Client: My target is the major tail protein, or possibly one domain of it, and my binder is a 94-residue minibinder.

Target: MRYQRYQRHSRHRRYVRHERHGSDATPKAKIKTVGKVQYSADGESGWQDTIPEGLMKVSTPLTFYIRAKEVDPEDDGSYIYKFEIATGTGDALSLQNTDVNKAKISGTAPEGMLSKTFSVNCTVEDSYGTEVTGTALTQAWSAASEA

Starting design: MSEEEELREAVRELAREFVEETGVASSEEEAERFIENVLASVDKAKKRLEKRKKKYSPEEILEIVGKPLEKNKDNPAQQAFNLALGILHELAQQ

In silico complex, binder last:
């Protein structure tokens, strides 16, 4: 009997064949999670529910990190974590995932952001395809520092 | 070769085959970064498998590996972590 594990077509088909369309039903139980967004200056520690006041300065290079506060021990790896900066609240900022549920935010926002409120949320999709959006992370934009 | 080094080599080989067969990376540089992300995910994926009380079914593994490729193309870190789960699960079946 041939060893099917190394045959390219069999292996490729196992992982790629999941693209069959038209079947959204899964027999899995719904898995609960919380997508509350947290802030960190370095992406490793000091996770908190607020962005420090005055951090979000227009016309100023900015880098910080966010995560979805994960708590569901029953997440079997099927959850999808999507971060979204609310339209018009973070112009010229980029968002790049650094882990399943973490991302780096960086860039230099234009002065037109002054007096607006930055907002980023995370939508978590469970194994049933049910989406839950956690508490957003927000902070007002402020003027660039003088000097 | 230590058991840890042997595992790491097996994961690298399988991740490379996955990239070549699926085209998940659009350049050689992207492919290497993706494979490094898979390798960096191994310890966390092992802990996830150890915490799980039931074995994954074949269908669950296909969903775990495939779903981020279709639904979360902008998060290669998740794609890599979920592939590490699938690879470790497959290796444990041996």
């Amino acid at each position: 009997m041939r060893y099917q594990r190394y045959q390219r077509h069999s292996r490729h088909r196992r992982y790629v064949r999941h693209e069959r369309h038209g079947s959204d039903a899964t027999p899995k139980a719904k898995i609960k999670t919380v997508g509350k967004v947290q802030y960190s200056a370095d992406g490793e520690s000091g996770w908190q529910d607020t962005i420090p006041e005055g951090l979000m300065k227009v016309s100023t290079p900015l880098t910080f990190y966010i995560r979805a506060k994960e708590v569901d021990p029953e997440d079997d790896g099927s959850y999808i974590y999507k971060f979204e900066i609310a339209t018009g609240t973070g112009d010229a900022l980029s968002l790049q995932n650094t882990d399943v549920n973490k991302a780096k935010i960086s860039g230099t926002a234009p002065e037109g952001m002054l007096s607006k409120t930055f907002s980023v949320n995370c939508t978590v999709e469970d194994s049933y395809g049910t989406e839950v959006t956690g508490t957003a992370l927000t902070q007002a934009w402020s003027a660039a520092s003088e000097a | 070769m230590s058991e840890e080094e042997e595992l790491r080599e097996a994961v690298r080989e399988l991740a490379r085959e996955f990239v070549e067969e699926t085209g998940v990376a659009s350049s050689e540089e992207e492919a290497e970064r993706f494979i490094e992300n898979v390798l960096a995910s191994v310890d966390k994926a092992k802990k996830r498998l150890e915490k799980r009380k039931k074995k994954y079914s074949p269908e669950e593994i296909l969903e775990i590996v495939g779903k981020p490729l279709e639904k979360n193309k902008d998060n290669p870190a998740q794609q890599a972590f979920n592939l590490a789960l699938g690879i470790l699960h497959e290796l444990a079946q041996q």

How does the binder sit?

Consultant: Helix 1 lies along the target's Arg11 to Val16, while helices 3 and 4 and their connecting loop meet target Gly77 to Lys82 and nearby Asp99, Val100 and Glu125. All structures and binding changes here are computational predictions, not observations. Each mutant is compared with the parent sequence, meaning the best design up to that point.

Client: Take K71F+A77Y+F81V. Binder Lys71 bonds to target Glu125 and, through its backbone, Lys82. Binder Ala77 touches target Asp99, and binder Phe81 touches target Val100.

Consultant: This mutant is expected to reduce affinity, and it has no reliable docked position. Lost charge, crowding or a smaller hydrophobic surface could each be responsible.

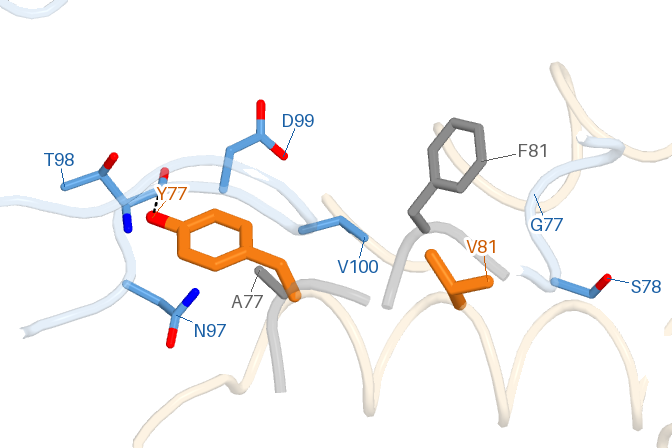
A77Y and F81V near target Asp99 and Val100, with old side chains gray, new ones orange and target residues blue. Dashes in these pictures mark polar contacts in a single prediction; the text counts only contacts that most of the models share.

Client: What about V38I+E50K+L62A? Binder Val38 and Glu50 make no lasting target contact, and Leu62 rests against target Arg14.

Consultant: The trio is predicted to boost binding and becomes the parent sequence. Ile38 and Lys50 still lack steady partners, while Ala62 meets target Tyr15. Binder Glu63 gains a salt bridge to target Arg17 and binder Lys67 settles against target Glu125, though binder Gln78 leaves target Ile80. Perhaps the smaller alanine lets helix 3 reseat, but no change is tested alone.

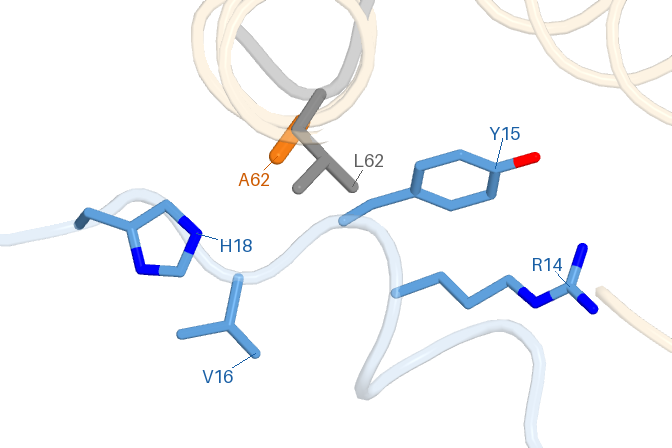
L62A beside target Arg14 and Tyr15.

Client: And Q78V? Binder Gln78, in helix 4, hydrogen-bonds to the target's Tyr79 backbone and touches its Val100.

Consultant: It is predicted to destabilize the complex severely, leaving the binding mode uncertain. Valine is shorter and has no amide, so it presumably cannot replace that bond.

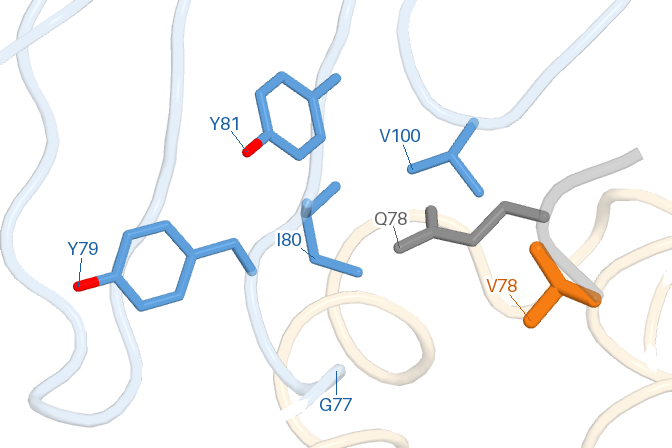
Q78V overlaid on the parent pose, near target Tyr79 and Val100.

Client: How does K67I fare? Binder Lys67, in helix 3, pairs with target Glu125, bonds to the backbones of target Ser78 and Asp126, and touches target Arg17 and Ile80.

Consultant: Affinity is expected to be greatly reduced, and no clear placement emerges. Isoleucine offers hydrophobic surface, but the site probably needs lysine's slender reach and charged tip.

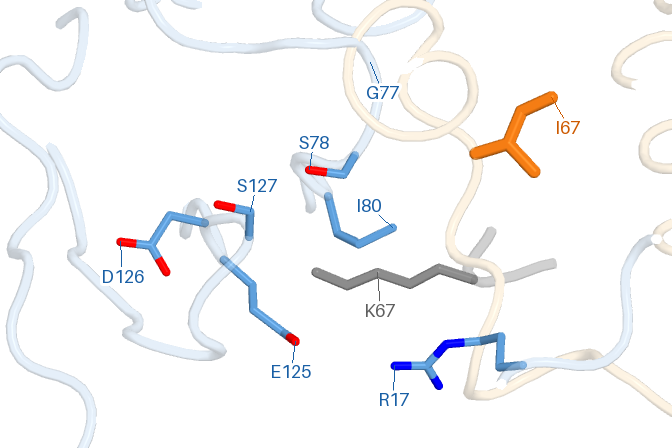
K67I overlaid on the parent pose, near target Ile80, Glu125 and Asp126.

Client: Consider E70R+N75Y. Binder Glu70 forms a salt bridge with target Arg17. The loop residue Asn75 touches target Asn97 and bonds to the target's Val100 backbone.

Consultant: The pair is computed to be highly unfavorable, with no dependable pose. Arginine would face a like charge, and tyrosine may not fit asparagine's place.

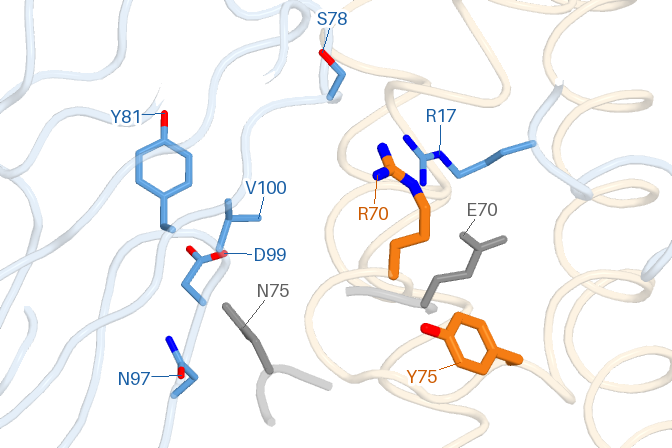
E70R and N75Y overlaid on the parent pose, near target Arg17, Asn97 and Val100.

Client: What of K44I+P68E? Binder Lys44 pairs with target Asp99, and binder Pro68 lies against target Ile80.

Consultant: Together they are predicted to diminish binding sharply, and the docking becomes unreliable. One removes a charge pair and the other puts an acid against a hydrophobic side chain; either might suffice.

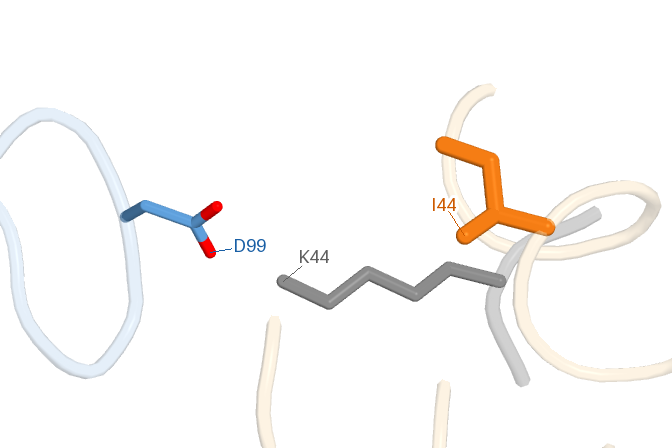
K44I overlaid on the parent pose, beside target Asp99.

Client: Then R48E? Binder Arg48, in helix 2, only grazes target Asp75, Asp76 and Gly77.

Consultant: This is expected to reduce affinity drastically, leaving no credible pose. Even with little direct contact, a positive charge likely suits this acidic loop, which would repel glutamate.

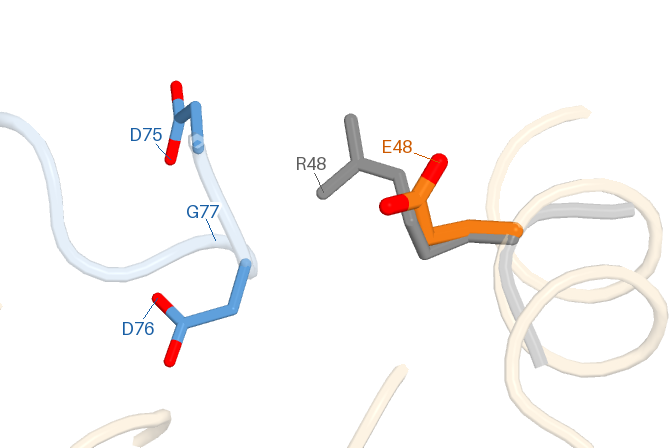
R48E overlaid on the parent pose, near target Asp75 and Asp76.

Client: How about I64Q? Binder Ile64, in helix 3, nestles against target Asp76, Gly77 and Ser78.

Consultant: The complex is predicted to be strongly destabilized, its arrangement unresolved. A branched nonpolar side chain probably fits this loop better than a flexible polar one.

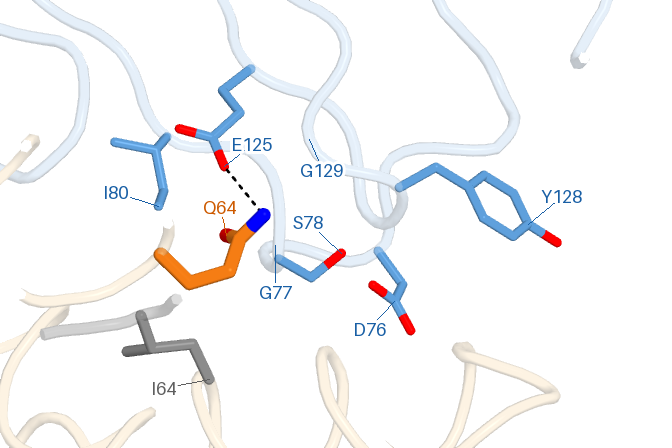
I64Q beside target Asp76, Gly77 and Ser78.

Client: Suppose F18M+R48L. Binder Phe18 leans on target Tyr15, and binder Arg48 skims the target's acidic loop.

Consultant: That is computed to be very unfavorable, without a trustworthy placement. Losing arginine again fits a need for positive charge, although losing the aromatic contact could also matter.

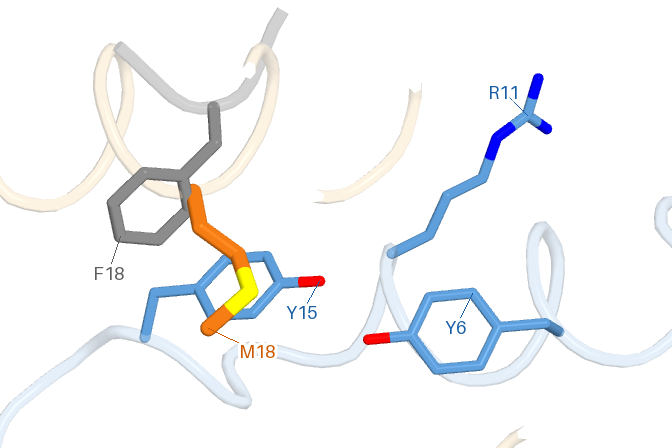
F18M near target Tyr6 and Tyr15.

Client: And N75W? Binder Asn75 still touches target Asn97 and bonds to the target's Val100 backbone.

Consultant: Binding is predicted to diminish steeply, with no settled pose. This change stands alone, suggesting that a large ring cannot substitute for the small amide.

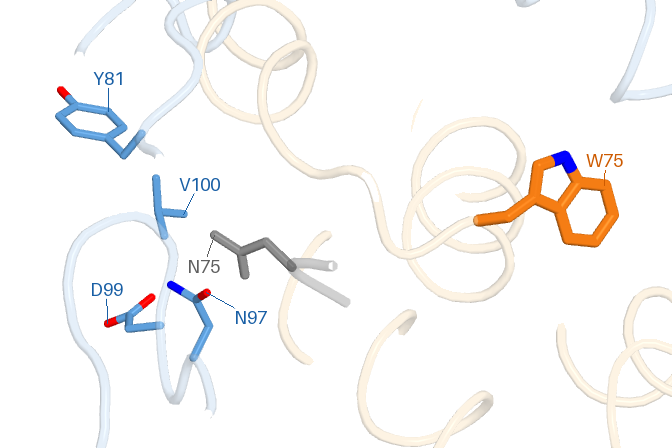
N75W overlaid on the parent pose, near target Asn97 and Val100.

Client: What happens with E17G+E63D? Binder Glu17, in helix 1, pairs with target Arg11. Binder Glu63, in helix 3, touches and pairs with target Arg17.

Consultant: This mutant is expected to enhance affinity greatly and becomes the parent sequence. Gly17 has no steady partner, while Asp63 keeps the salt bridge. The binder shifts, and its Arg48 now hydrogen-bonds to the target's Asp75 backbone. Binder Ala62 leaves target Tyr15, and binder Glu70 leaves target Arg17. Releasing one tether and shortening another may allow a better seating, but their separate shares are unknown.

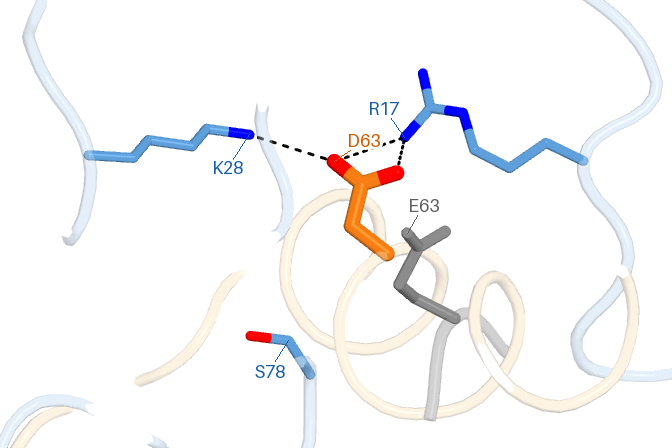
E63D near target Arg17 and Ser78.

Client: What about E6Y? Binder Glu6, in helix 1, has no consistent target contact.

Consultant: It is predicted to stabilize the complex, so it joins the parent sequence. The tyrosine finds no consistent partner either, and the contacts do not explain the gain.

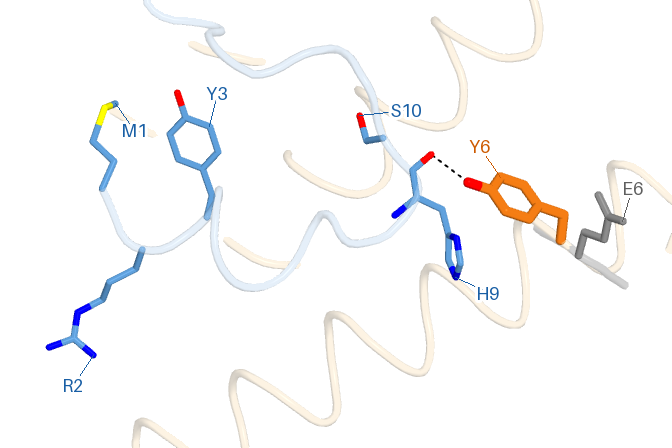
E6Y near target Met1, Arg2 and Tyr3.

Client: How does N72Q do? Binder Asn72, in the loop after helix 3, touches target Ile80 and Lys82 and bonds to the target's Tyr81 backbone.

Consultant: Affinity is expected to be heavily reduced, and the placement turns doubtful. Glutamine keeps the amide but adds a carbon, so this bond to the strand seems to need exact geometry.

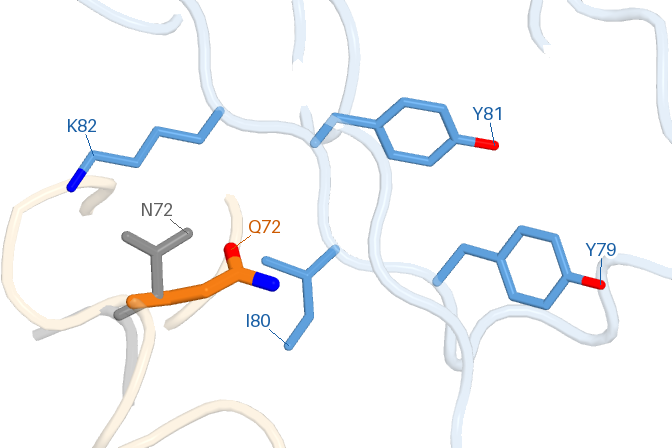
N72Q beside target Ile80, Tyr81 and Lys82.

Client: Take K67R+N75Q+L85A. Binder Lys67 now bonds to the target's Ser127 backbone, binder Asn75 touches target Asn97, and binder Leu85 covers target Gly77.

Consultant: The combination is computed to be strongly unfavorable, with no convincing pose. Keeping the charge and the amide may not preserve their fit, but shrinking leucine could equally be the cause.

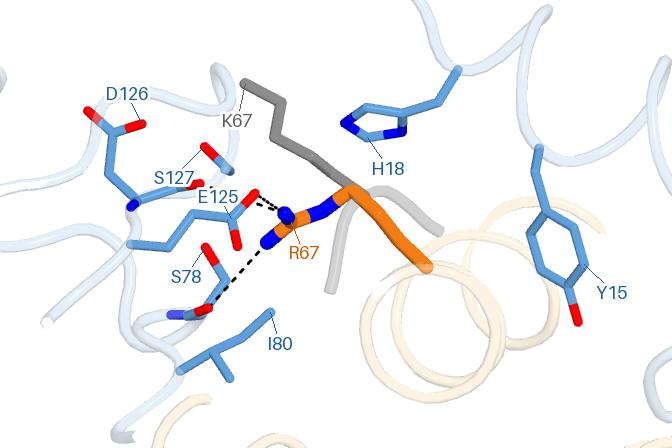
K67R near target Glu125 and Ser127.

Client: And S26Y+E59Q+N72D? Binder Ser26 brushes target Lys104, binder Glu59 pairs with target Arg17, and binder Asn72 bonds to the target's Tyr81 backbone.

Consultant: These are predicted to diminish binding severely, leaving the docking undefined. Tyrosine adds bulk, glutamine gives up a salt bridge, and aspartate matches asparagine's size but cannot donate a side-chain hydrogen bond. Any could contribute.

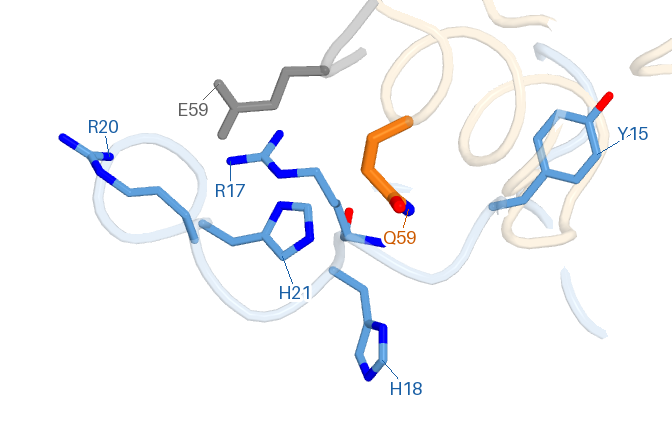
E59Q overlaid on the parent pose, near target Arg17.

Client: What of E30V+R48Y? Binder Glu30 pairs with target Lys104. Binder Arg48 touches target Pro73 and bonds to the target's Asp75 backbone.

Consultant: A large reduction in affinity is expected, and no firm pose remains. Each change removes a charge facing its opposite, so both are plausible causes.

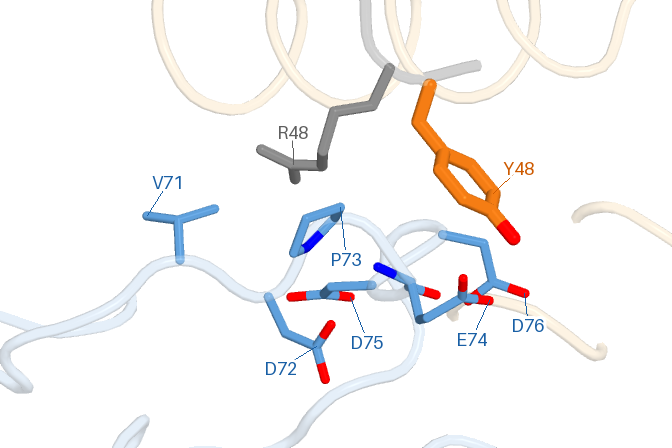
R48Y overlaid on the parent pose, near target Pro73 and Asp75.

Client: Consider R52D+N75L. Binder Arg52 forms a salt bridge with target Asp76, and binder Asn75 sits against target Asn97.

Consultant: The mutant is predicted to destabilize the complex greatly, with its orientation uncertain. Aspartate probably repels the acidic loop, while leucine lacks asparagine's polarity; the effects cannot be separated.

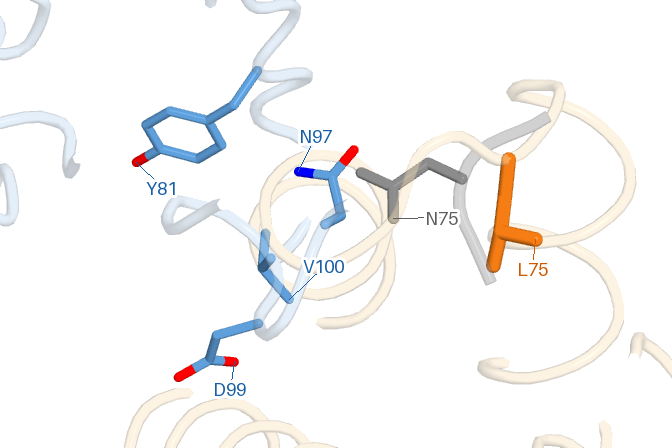
N75L overlaid on the parent pose, near target Asn97 and Val100.

Client: How about I38V+D63P+I64K? Binder Ile38 lightly touches target Asp99, binder Asp63 now only skims target Arg17, and binder Ile64 lies against target Asp76 to Ser78.

Consultant: This is computed to be highly unfavorable and yields no reliable placement. Valine merely restores the starting residue. Proline may distort helix 3, and lysine, like glutamine, may spoil the nonpolar fit at position 64.

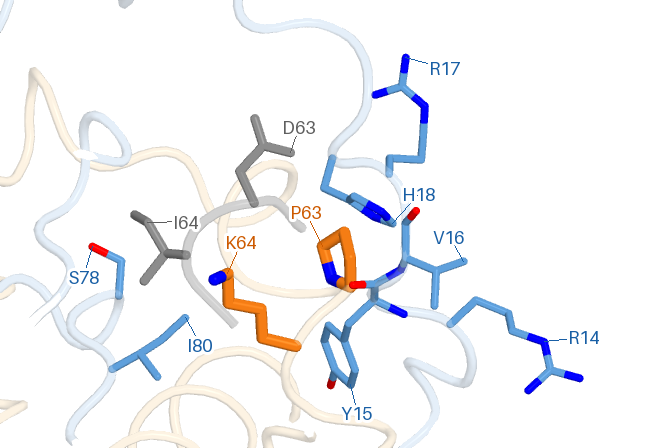
D63P and I64K overlaid on the parent pose, near target Arg17 and Ser78.

Client: Which design comes out best overall?

Consultant: The one carrying E6Y+E17G+V38I+E50K+L62A+E63D. It is expected to enhance affinity greatly over the start, and its interface is predicted with confidence.

Final design: MSEEEYLREAVRELARGFVEETGVASSEEEAERFIENILASVDKAKKRLKKRKKKYSPEEIADIVGKPLEKNKDNPAQQAFNLALGILHELAQQ

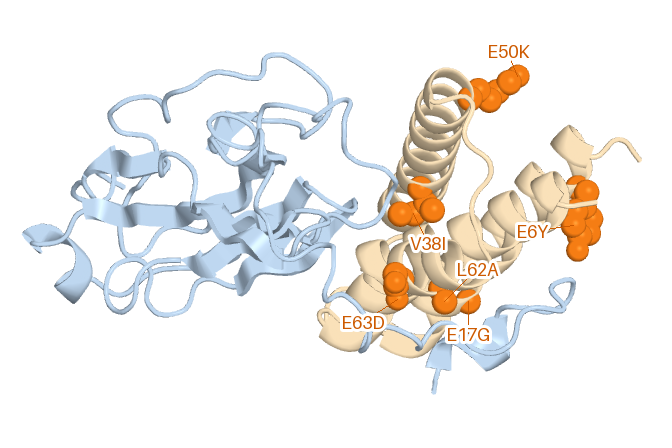
The whole final complex, with the target pale blue, the binder pale orange and side chains differing from the start as orange spheres.

Client: So what does this target want from a binder?

Consultant: The predictions favor precisely sized polar side chains reaching the target's backbone: binder Asn72 to target Tyr81, binder Gln78 to target Tyr79, and binder Lys67 to the loop at target Ser127. They also favor a small amide at binder position 75, beside target Asn97. Nonpolar binder Ile64 suits target Asp76 to Ser78, with binder Phe81 and Leu85 covering target Gly77 nearby.

Around this center, they favor complementary charges, especially binder Arg48 at the target's acidic loop. Binder Arg52 likewise meets target Asp76, while binder Glu30, Glu59 and Lys71 meet target Lys104, Arg17 and Glu125, though these are changed only in combination.

The predicted gains come from positions outside the center, and one includes giving up a salt bridge. Within it, the predictions favor leaving the close fits intact and avoiding acids facing the acidic loop, polar residues at binder position 64, bulk at 75, and hydrophobic or longer substitutes for the side chains that bond to the target's backbone.